# A nanobody against a Cytophagales ribonuclease P protein

The target is the protein component of ribonuclease P, the enzyme that trims precursor tRNAs, from Cytophagales. The site is a largely helical surface mixing hydrophobic and charged side chains. The binder is a 115-residue nanobody, and both chains are numbered sequentially, with no antibody scheme.

Target sequence: MFNFPVSERLKSKKIIKQLFSKGKDEFVFPLKVKFILHQTPSSVPPQVLFTVPKRNFKHAVDRNAIKRLLKEAYRLNKHLLKDKAGNYKIATIGFVYIAKEKLPFERIQRKTILIFERFNEKTS

Starting binder: QVQLVESGGGLVQAGGSLRLSCAASGFTTSIFFMAWYRQAPGKEREWVAAIFMSTGLEKYADSVKGRFTISRDNAKNTVYLQMNSLKPEDTAVYYCYVVDDRMYWGQGTQVTVSA

The predicted pose of the binder on its target:
């Protein structure tokens, strides 16, 4: 089952500030990603934020369409973030879409999976 | 020119075992992720197991944890799914899924588990 409840959506302004100022970086075009690790792996799923910069997409309908694609790619693949014990090493993730055009869902999903490969390399 | 050849499906009694293979060829870039999905009649395709090729890290759906084992042979560009303690609810078409600079699906191999 591929759920993505509202409780996993990052809303805290304080945590968002920490994420972008102190978070670790990973980059796989069209995604720039910031993340923070749990101090100890936790059963609590990551809190996740999705950003589409206004400077690249003037119209809110376009930004919202891209956000939906980012959320769907995450929803379908976030199970890959669990370790063998059912725990998560990553506490917080911020996705930033940096392409200047709307890319097909298949490419966004593929790059999301590749980002998770980068996470595995940085957390093992 | 990209080819995925799935094999190892068949009919087996509950409690039995099967080993699926997916041999990948014709790829010009490095495969970084391989997975198994399955689709039962009237249901959505669901993820079963995955392996990240650079680290060898294995991931499993909760419904198959402890019963299924994914493994790889990098020299042959092949991934395997060892399926033990099979149940009738494991009956499905099993699809190989491979990611390099694109995403590819195999043709599927039927697994049928009789009570």

All structures and binding effects here are computed predictions, not laboratory measurements. Each candidate makes one or more swaps in the binder and is compared with the running best, initially the starting design.

## p.Lys59Phe

Lys59, in the binder's CDR2, hydrogen-bonds to the backbone of target Leu80 and Lys82 and rests against Leu80. In the p.Lys59Phe variant, the predicted interaction with the target is weakened. No reliable pose emerges, but a phenyl ring cannot donate those hydrogen bonds, which is the likely cost.

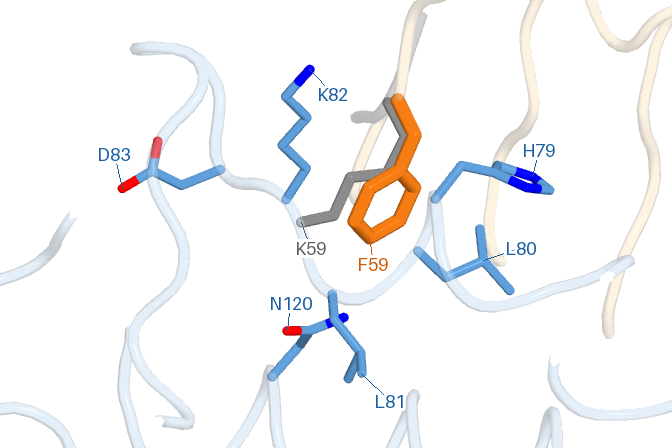
The p.Lys59Phe swap near target Leu80 and Lys82, with the old side chain gray, the new one orange and target residues blue. These views use one predicted model apiece and draw its polar contacts as dashes; the description keeps to bonds found in a majority of the models.

## p.Phe52Leu

Phe52, also in CDR2, lies against target Leu80 and Glu117. Modelling p.Phe52Leu suggests poorer binding. The variant's placement is uncertain; leucine stays hydrophobic but may be too small to cover the same surface.

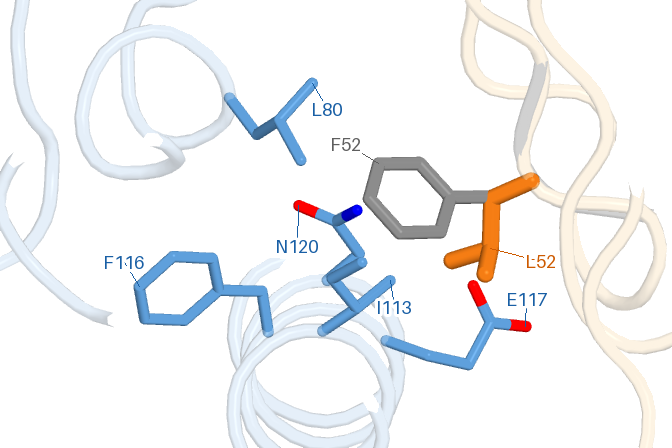
The p.Phe52Leu variant overlaid on the earlier pose, near target Leu80, Ile113 and Glu117.

## p.Ala50Leu

Ala50 in CDR2 only grazes target Leu80. The model suggests that p.Ala50Leu leaves affinity lower than before. There is no dependable pose to inspect, though the space beside Leu80 may be too tight for a larger side chain.

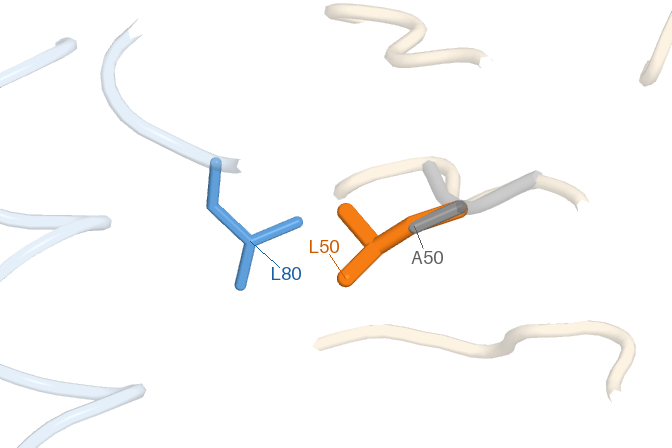
The p.Ala50Leu variant overlaid on the earlier pose, beside target Leu80.

## p.Phe33Trp

Phe33 in CDR1 sits against target Leu80 and Ile113. Predicted engagement of the target by the p.Phe33Trp variant wanes. Its binding mode is unresolved, but the larger indole plausibly crowds a patch that phenylalanine already fits.

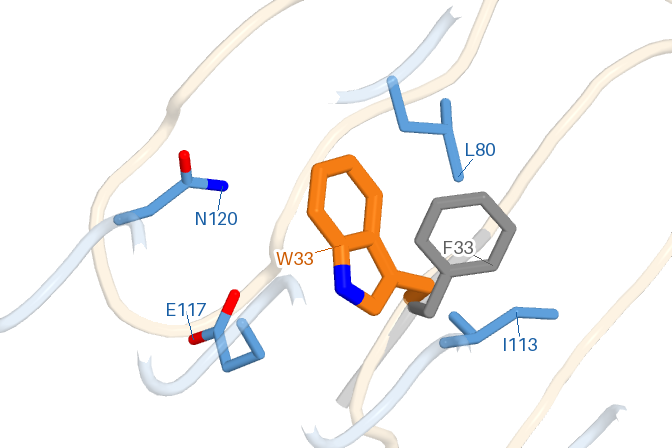
The p.Phe33Trp variant overlaid on the earlier pose, near target Leu80 and Ile113.

## p.Ser54Leu

Ser54 in CDR2 hydrogen-bonds to target Glu117. Swap in p.Ser54Leu and the nanobody ends up a weaker binder in the prediction. The model cannot place it firmly. Leucine probably leaves the carboxylate facing a nonpolar group in place of a partner.

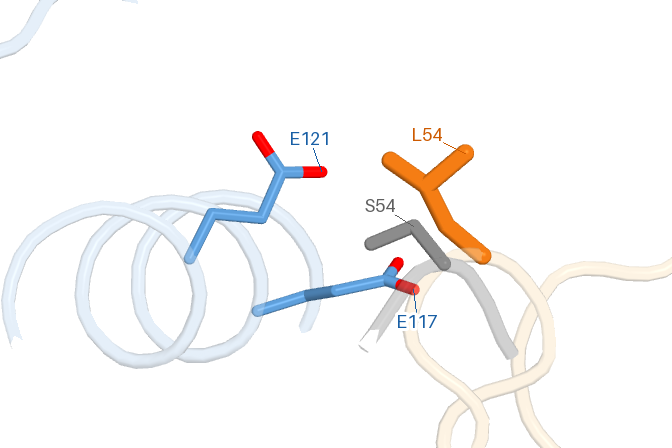
The p.Ser54Leu swap near target Glu117 and Glu121.

## p.Phe52Ser

This candidate replaces the ring that contacts target Leu80 and Glu117 with a small polar side chain. The p.Phe52Ser variant is predicted to bind less strongly than the running best. It yields no trustworthy pose and, like leucine here, probably supplies too little packing surface.

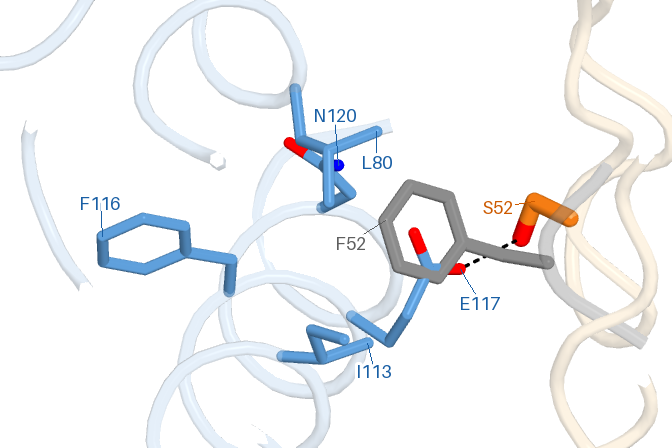
The p.Phe52Ser swap near target Leu80, Ile113 and Glu117.

## p.Phe33Pro/p.Leu57Asp

Phe33 touches target Leu80 and Ile113, while Leu57 in CDR2 leans on target Asn120. In the double variant, the computed interaction is weakened, and its orientation is uncertain. Either the lost ring or a new negative charge near the target's glutamates could be responsible.

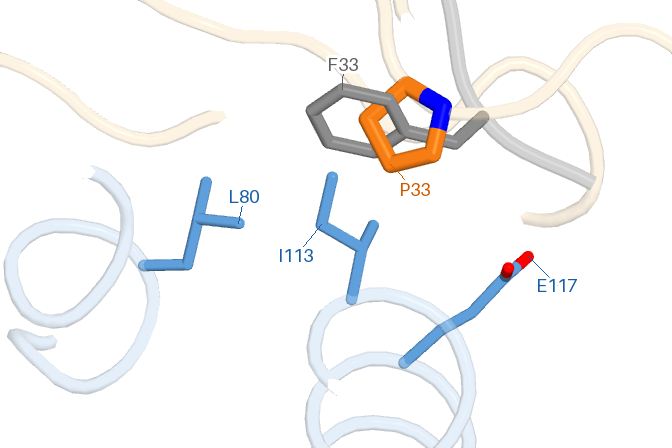
The p.Phe33Pro swap near target Leu80, Ile113 and Glu117.

## p.Arg102Thr

Arg102 in CDR3 makes only glancing contact with target Arg110. Modelling p.Arg102Thr suggests essentially unchanged binding. Threonine gains a hydrogen bond to target Glu106, apparently with little net benefit, and the swap is not kept.

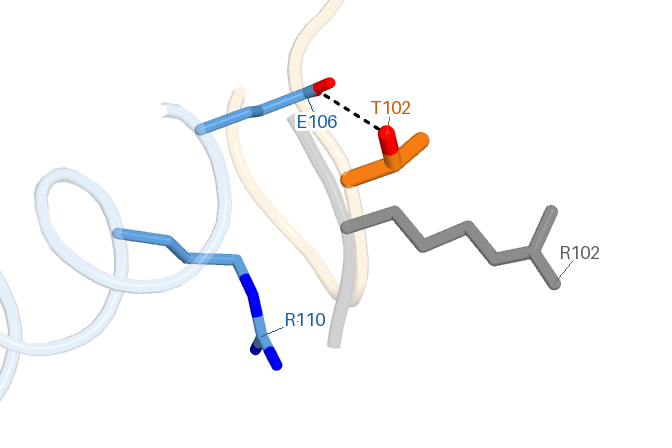
The p.Arg102Thr swap near target Glu106 and Arg110.

## p.Ser54Leu/p.Lys59Tyr

Ser54 hydrogen-bonds to target Glu117, and Lys59 to the backbone of target Leu80 and Lys82. The model suggests that this pair leaves affinity lower than before, with no clear pose. The serine swap is already unfavorable alone, so tyrosine's own effect is unknown.

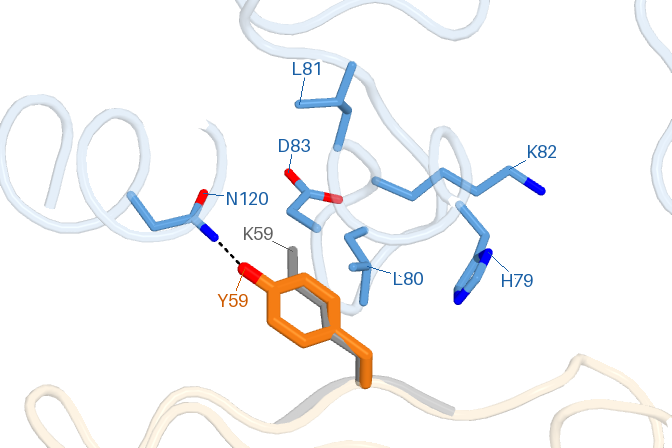
The p.Lys59Tyr swap near target Leu80, Lys82 and Asn120.

## p.Leu57Ile

Leu57 rests against target Asn120. Predicted engagement by the p.Leu57Ile variant intensifies, and it becomes the running best. Isoleucine keeps that contact, and binder Thr55 now meets target Glu121. Branching closer to the backbone may settle CDR2 against the helix.

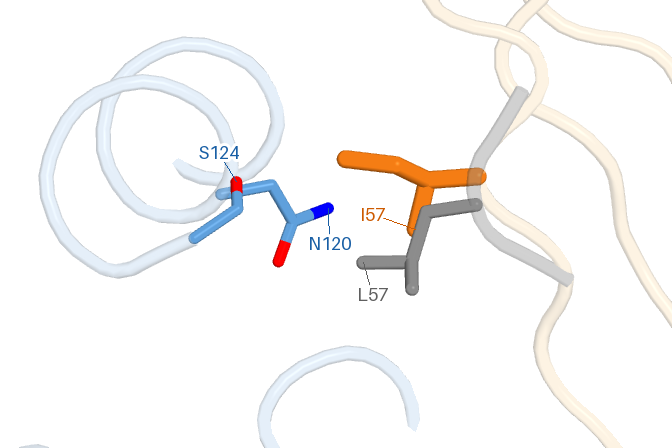
The p.Leu57Ile swap near target Asn120 and Ser124.

## p.Arg102Phe

Arg102 still only brushes target Arg110. Swap in p.Arg102Phe and the result is a weaker predicted binder. The ring merely skims target Glu106 and Arg110, so the contacts explain little. Since threonine is tolerated, a bulky hydrophobe may simply suit this charged edge poorly.

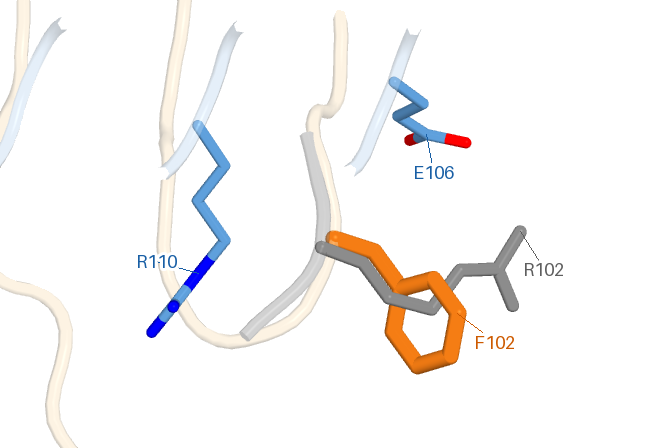
The p.Arg102Phe swap near target Glu106 and Arg110.

## p.Phe32Leu

In the running best, Phe32 of CDR1 lies across target Arg110, Ile113 and Leu114. The p.Phe32Leu variant is computed to bind less strongly. Leucine reaches Arg110 and Leu114 but misses Ile113, while binder Trp47 and Met103 lose their packing against target Leu80 and Arg110, respectively. These losses seem to outweigh a new hydrogen bond from binder Thr55 to target Glu117 and a salt bridge from binder Asp101 to Arg110.

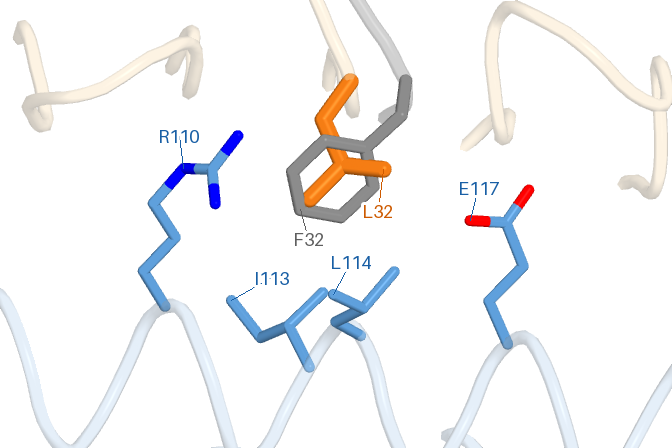
The p.Phe32Leu swap near target Arg110, Ile113 and Leu114.

## p.Asp101His

Asp101 in CDR3 forms a backbone hydrogen bond with target Arg110. In the p.Asp101His variant, the predicted interaction is weakened and no settled pose appears. A backbone bond could survive a swap, so losing the negative charge beside arginine, or a changed loop shape, may be the cause.

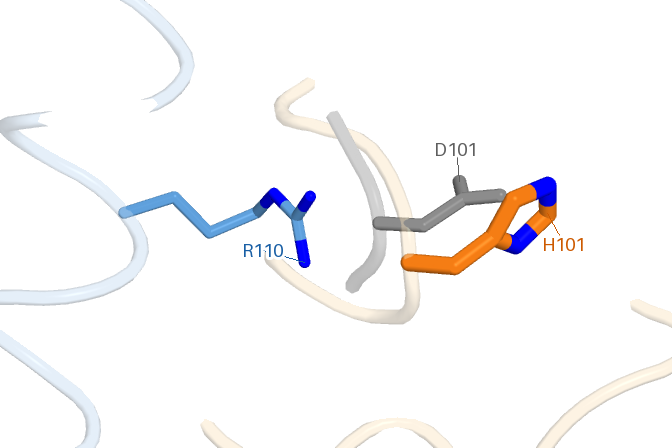
The p.Asp101His swap beside target Arg110.

## p.Ala50Lys

Ala50 sits at the edge of contact with target Leu80. Modelling p.Ala50Lys suggests far poorer binding, with no credible placement. As with leucine, size is the likely problem, perhaps compounded by burying a charge beside a hydrophobic residue.

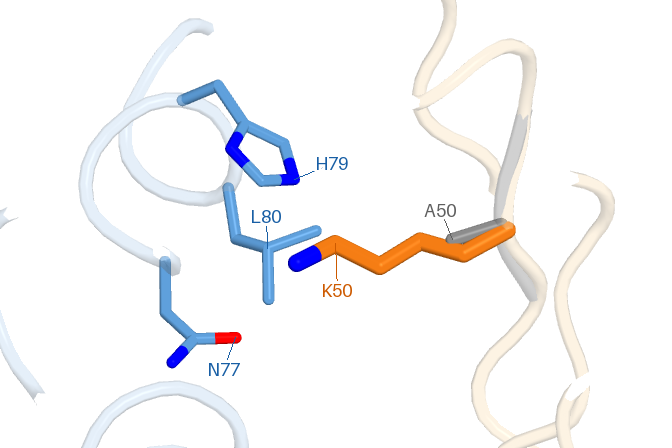
The p.Ala50Lys variant overlaid on the earlier pose, near target Asn77, His79 and Leu80.

## p.Phe33Tyr/p.Phe52Ser

Phe33 contacts target Leu80 and Ile113, and Phe52 now lies against target Phe116 and Glu117. The model suggests that the pair leaves affinity far lower than before, without a reliable pose. Serine at 52 is unfavorable alone in the starting design. Tyrosine's hydroxyl may add a penalty, but it is never tested separately.

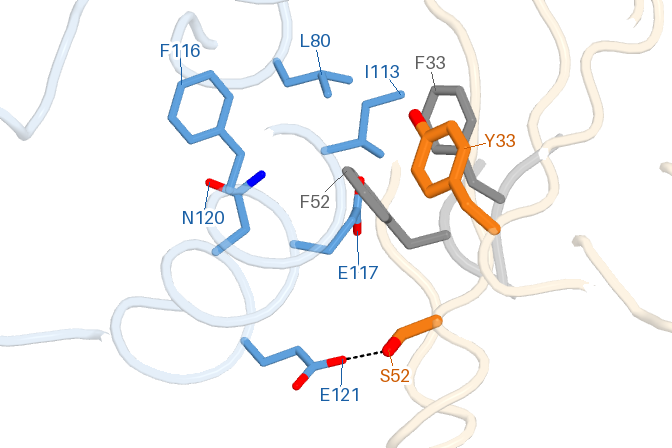
The p.Phe33Tyr/p.Phe52Ser swaps near target Leu80, Ile113, Phe116 and Glu117.

## p.Lys59Phe with Ile57 present

Lys59 keeps its contacts with target Leu80 and Lys82 and now also hydrogen-bonds to target Asn120. Predicted engagement by the p.Lys59Phe variant wanes sharply. The pose is again unresolved, but the larger drop is consistent with lysine having more polar contacts to lose.

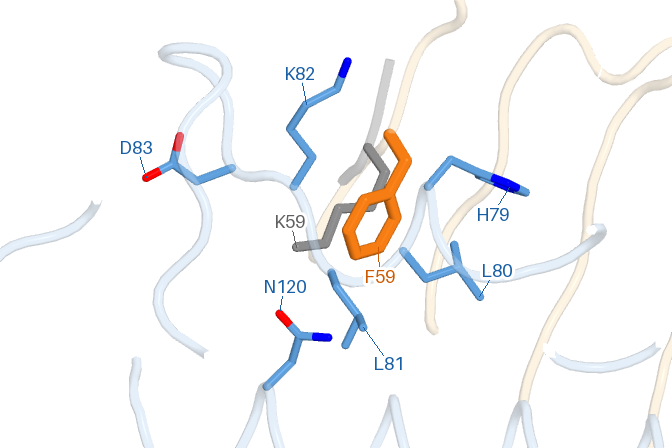
The p.Lys59Phe swap near target Leu80, Lys82 and Asn120.

## p.Phe32Ile

Phe32 covers target Arg110, Ile113 and Leu114. Swap in p.Phe32Ile and the nanobody ends up a far stronger predicted binder, becoming the running best. Isoleucine retains these contacts, including the one with Ile113 that leucine loses. Binder Phe52 also reaches Ile113, and Thr55 hydrogen-bonds to target Glu117 through backbone and side chain. Meanwhile, binder Ser54 loses its bond to Glu117, and Val99 and Met103 come away from Arg110. Because leucine is the same size, isoleucine's shape probably accounts for the better seating.

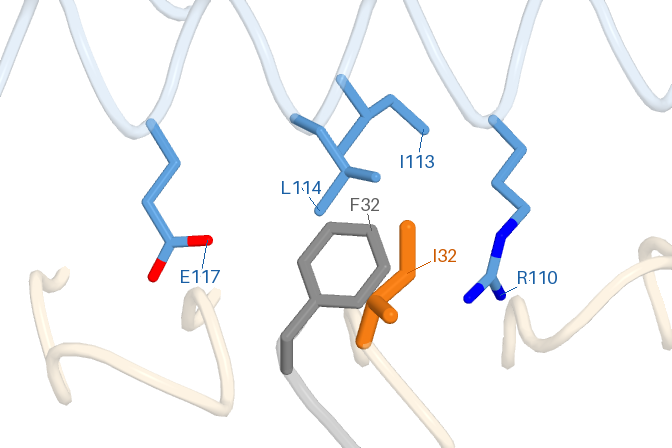
The p.Phe32Ile swap near target Arg110, Ile113 and Leu114.

## p.Ser54Arg/p.Met103Ser

Ser54 now has only slight contact with target Glu117, while Met103 in CDR3 lies against target Phe105, Glu106 and Gln109. The double variant is predicted to bind more strongly and becomes the running best. Arg54 forms salt bridges with target Glu117 and Glu121, along with packing and a backbone hydrogen bond to Glu117, though it approaches the like charge of target Arg118. Ser103 hydrogen-bonds to Glu106 through backbone and side chain. Both plausibly help by partnering acidic groups, but their contributions cannot be separated.

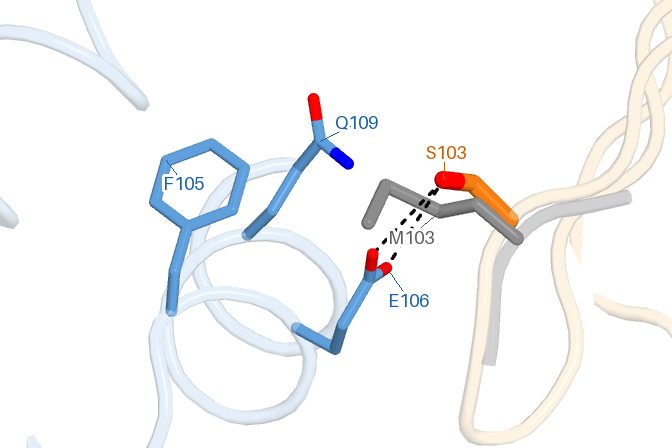
The p.Met103Ser swap near target Phe105, Glu106 and Gln109.

## p.Thr55Ser/p.Ser103Asp

Thr55 in CDR2 hydrogen-bonds to target Glu117 and rests against it and Glu121, while Ser103 hydrogen-bonds to target Glu106. In the double variant, the predicted interaction is weakened. Ser55 keeps threonine's contacts, whereas Asp103 trades the Glu106 bonds for one to target Gln109 and puts a negative charge near Glu106. Binder Glu44 gains contact with target Met1, and Arg54 loses both its backbone bond to Glu117 and its proximity to Arg118. Repulsion at 103 is the likeliest cause, though neither swap is isolated.

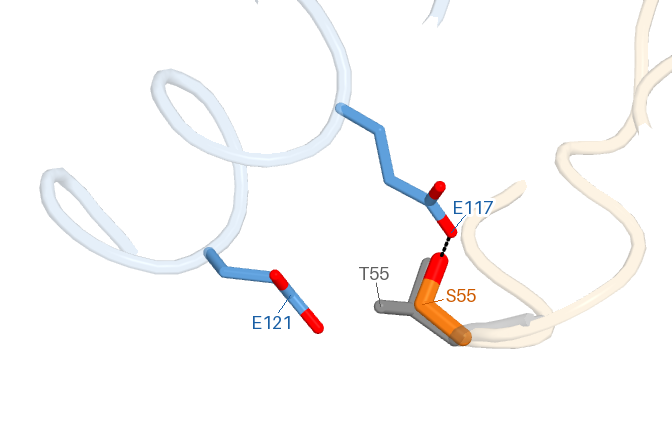
The p.Thr55Ser swap near target Glu117 and Glu121.

## The resulting design

The best design overall carries p.Phe32Ile/p.Ser54Arg/p.Leu57Ile/p.Met103Ser. It is predicted to bind far better than the start, with a confidently modelled interface.

Final binder: QVQLVESGGGLVQAGGSLRLSCAASGFTTSIIFMAWYRQAPGKEREWVAAIFMRTGIEKYADSVKGRFTISRDNAKNTVYLQMNSLKPEDTAVYYCYVVDDRSYWGQGTQVTVSA

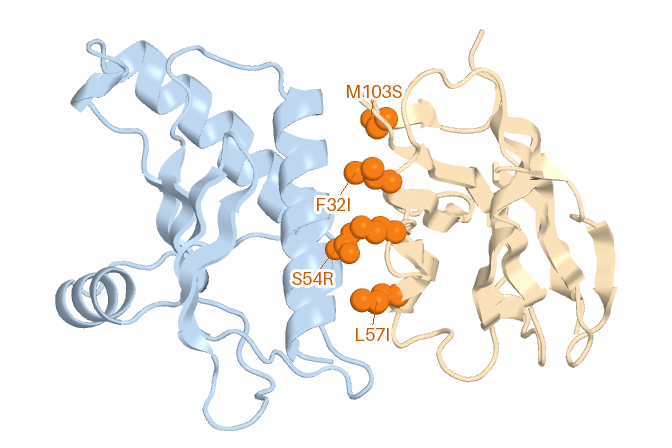
The whole final complex, with the target pale blue, the binder pale orange and side chains that differ from the start as orange spheres.

## What this target wants

The predictions favor closely fitted hydrophobic side chains over target Leu80, Ile113, Leu114 and Phe116. That means isoleucine at binder position 32, phenylalanine at 33 and 52, and a small alanine at 50, with framework Trp47 against target His79 and Leu80. Isoleucine at 57 suits the surface at target Asn120 and Glu121.

Around this core, they favor polar partners. Binder Lys59 serves the backbone of target Leu80 and Lys82 as well as Asn120, and binder Asp101 pairs with target Arg110. Binder Arg54 and Thr55 meet target Glu117 and Glu121, and binder Ser103 meets target Glu106, although Arg54 and Ser103 are supported only as a pair.

The predictions disfavor added bulk at binder positions 33 and 50, smaller side chains at 52, leucine at 32 or 54, phenylalanine at 59 or 102, and histidine at 101. An acid facing target Glu106 is probably also best avoided.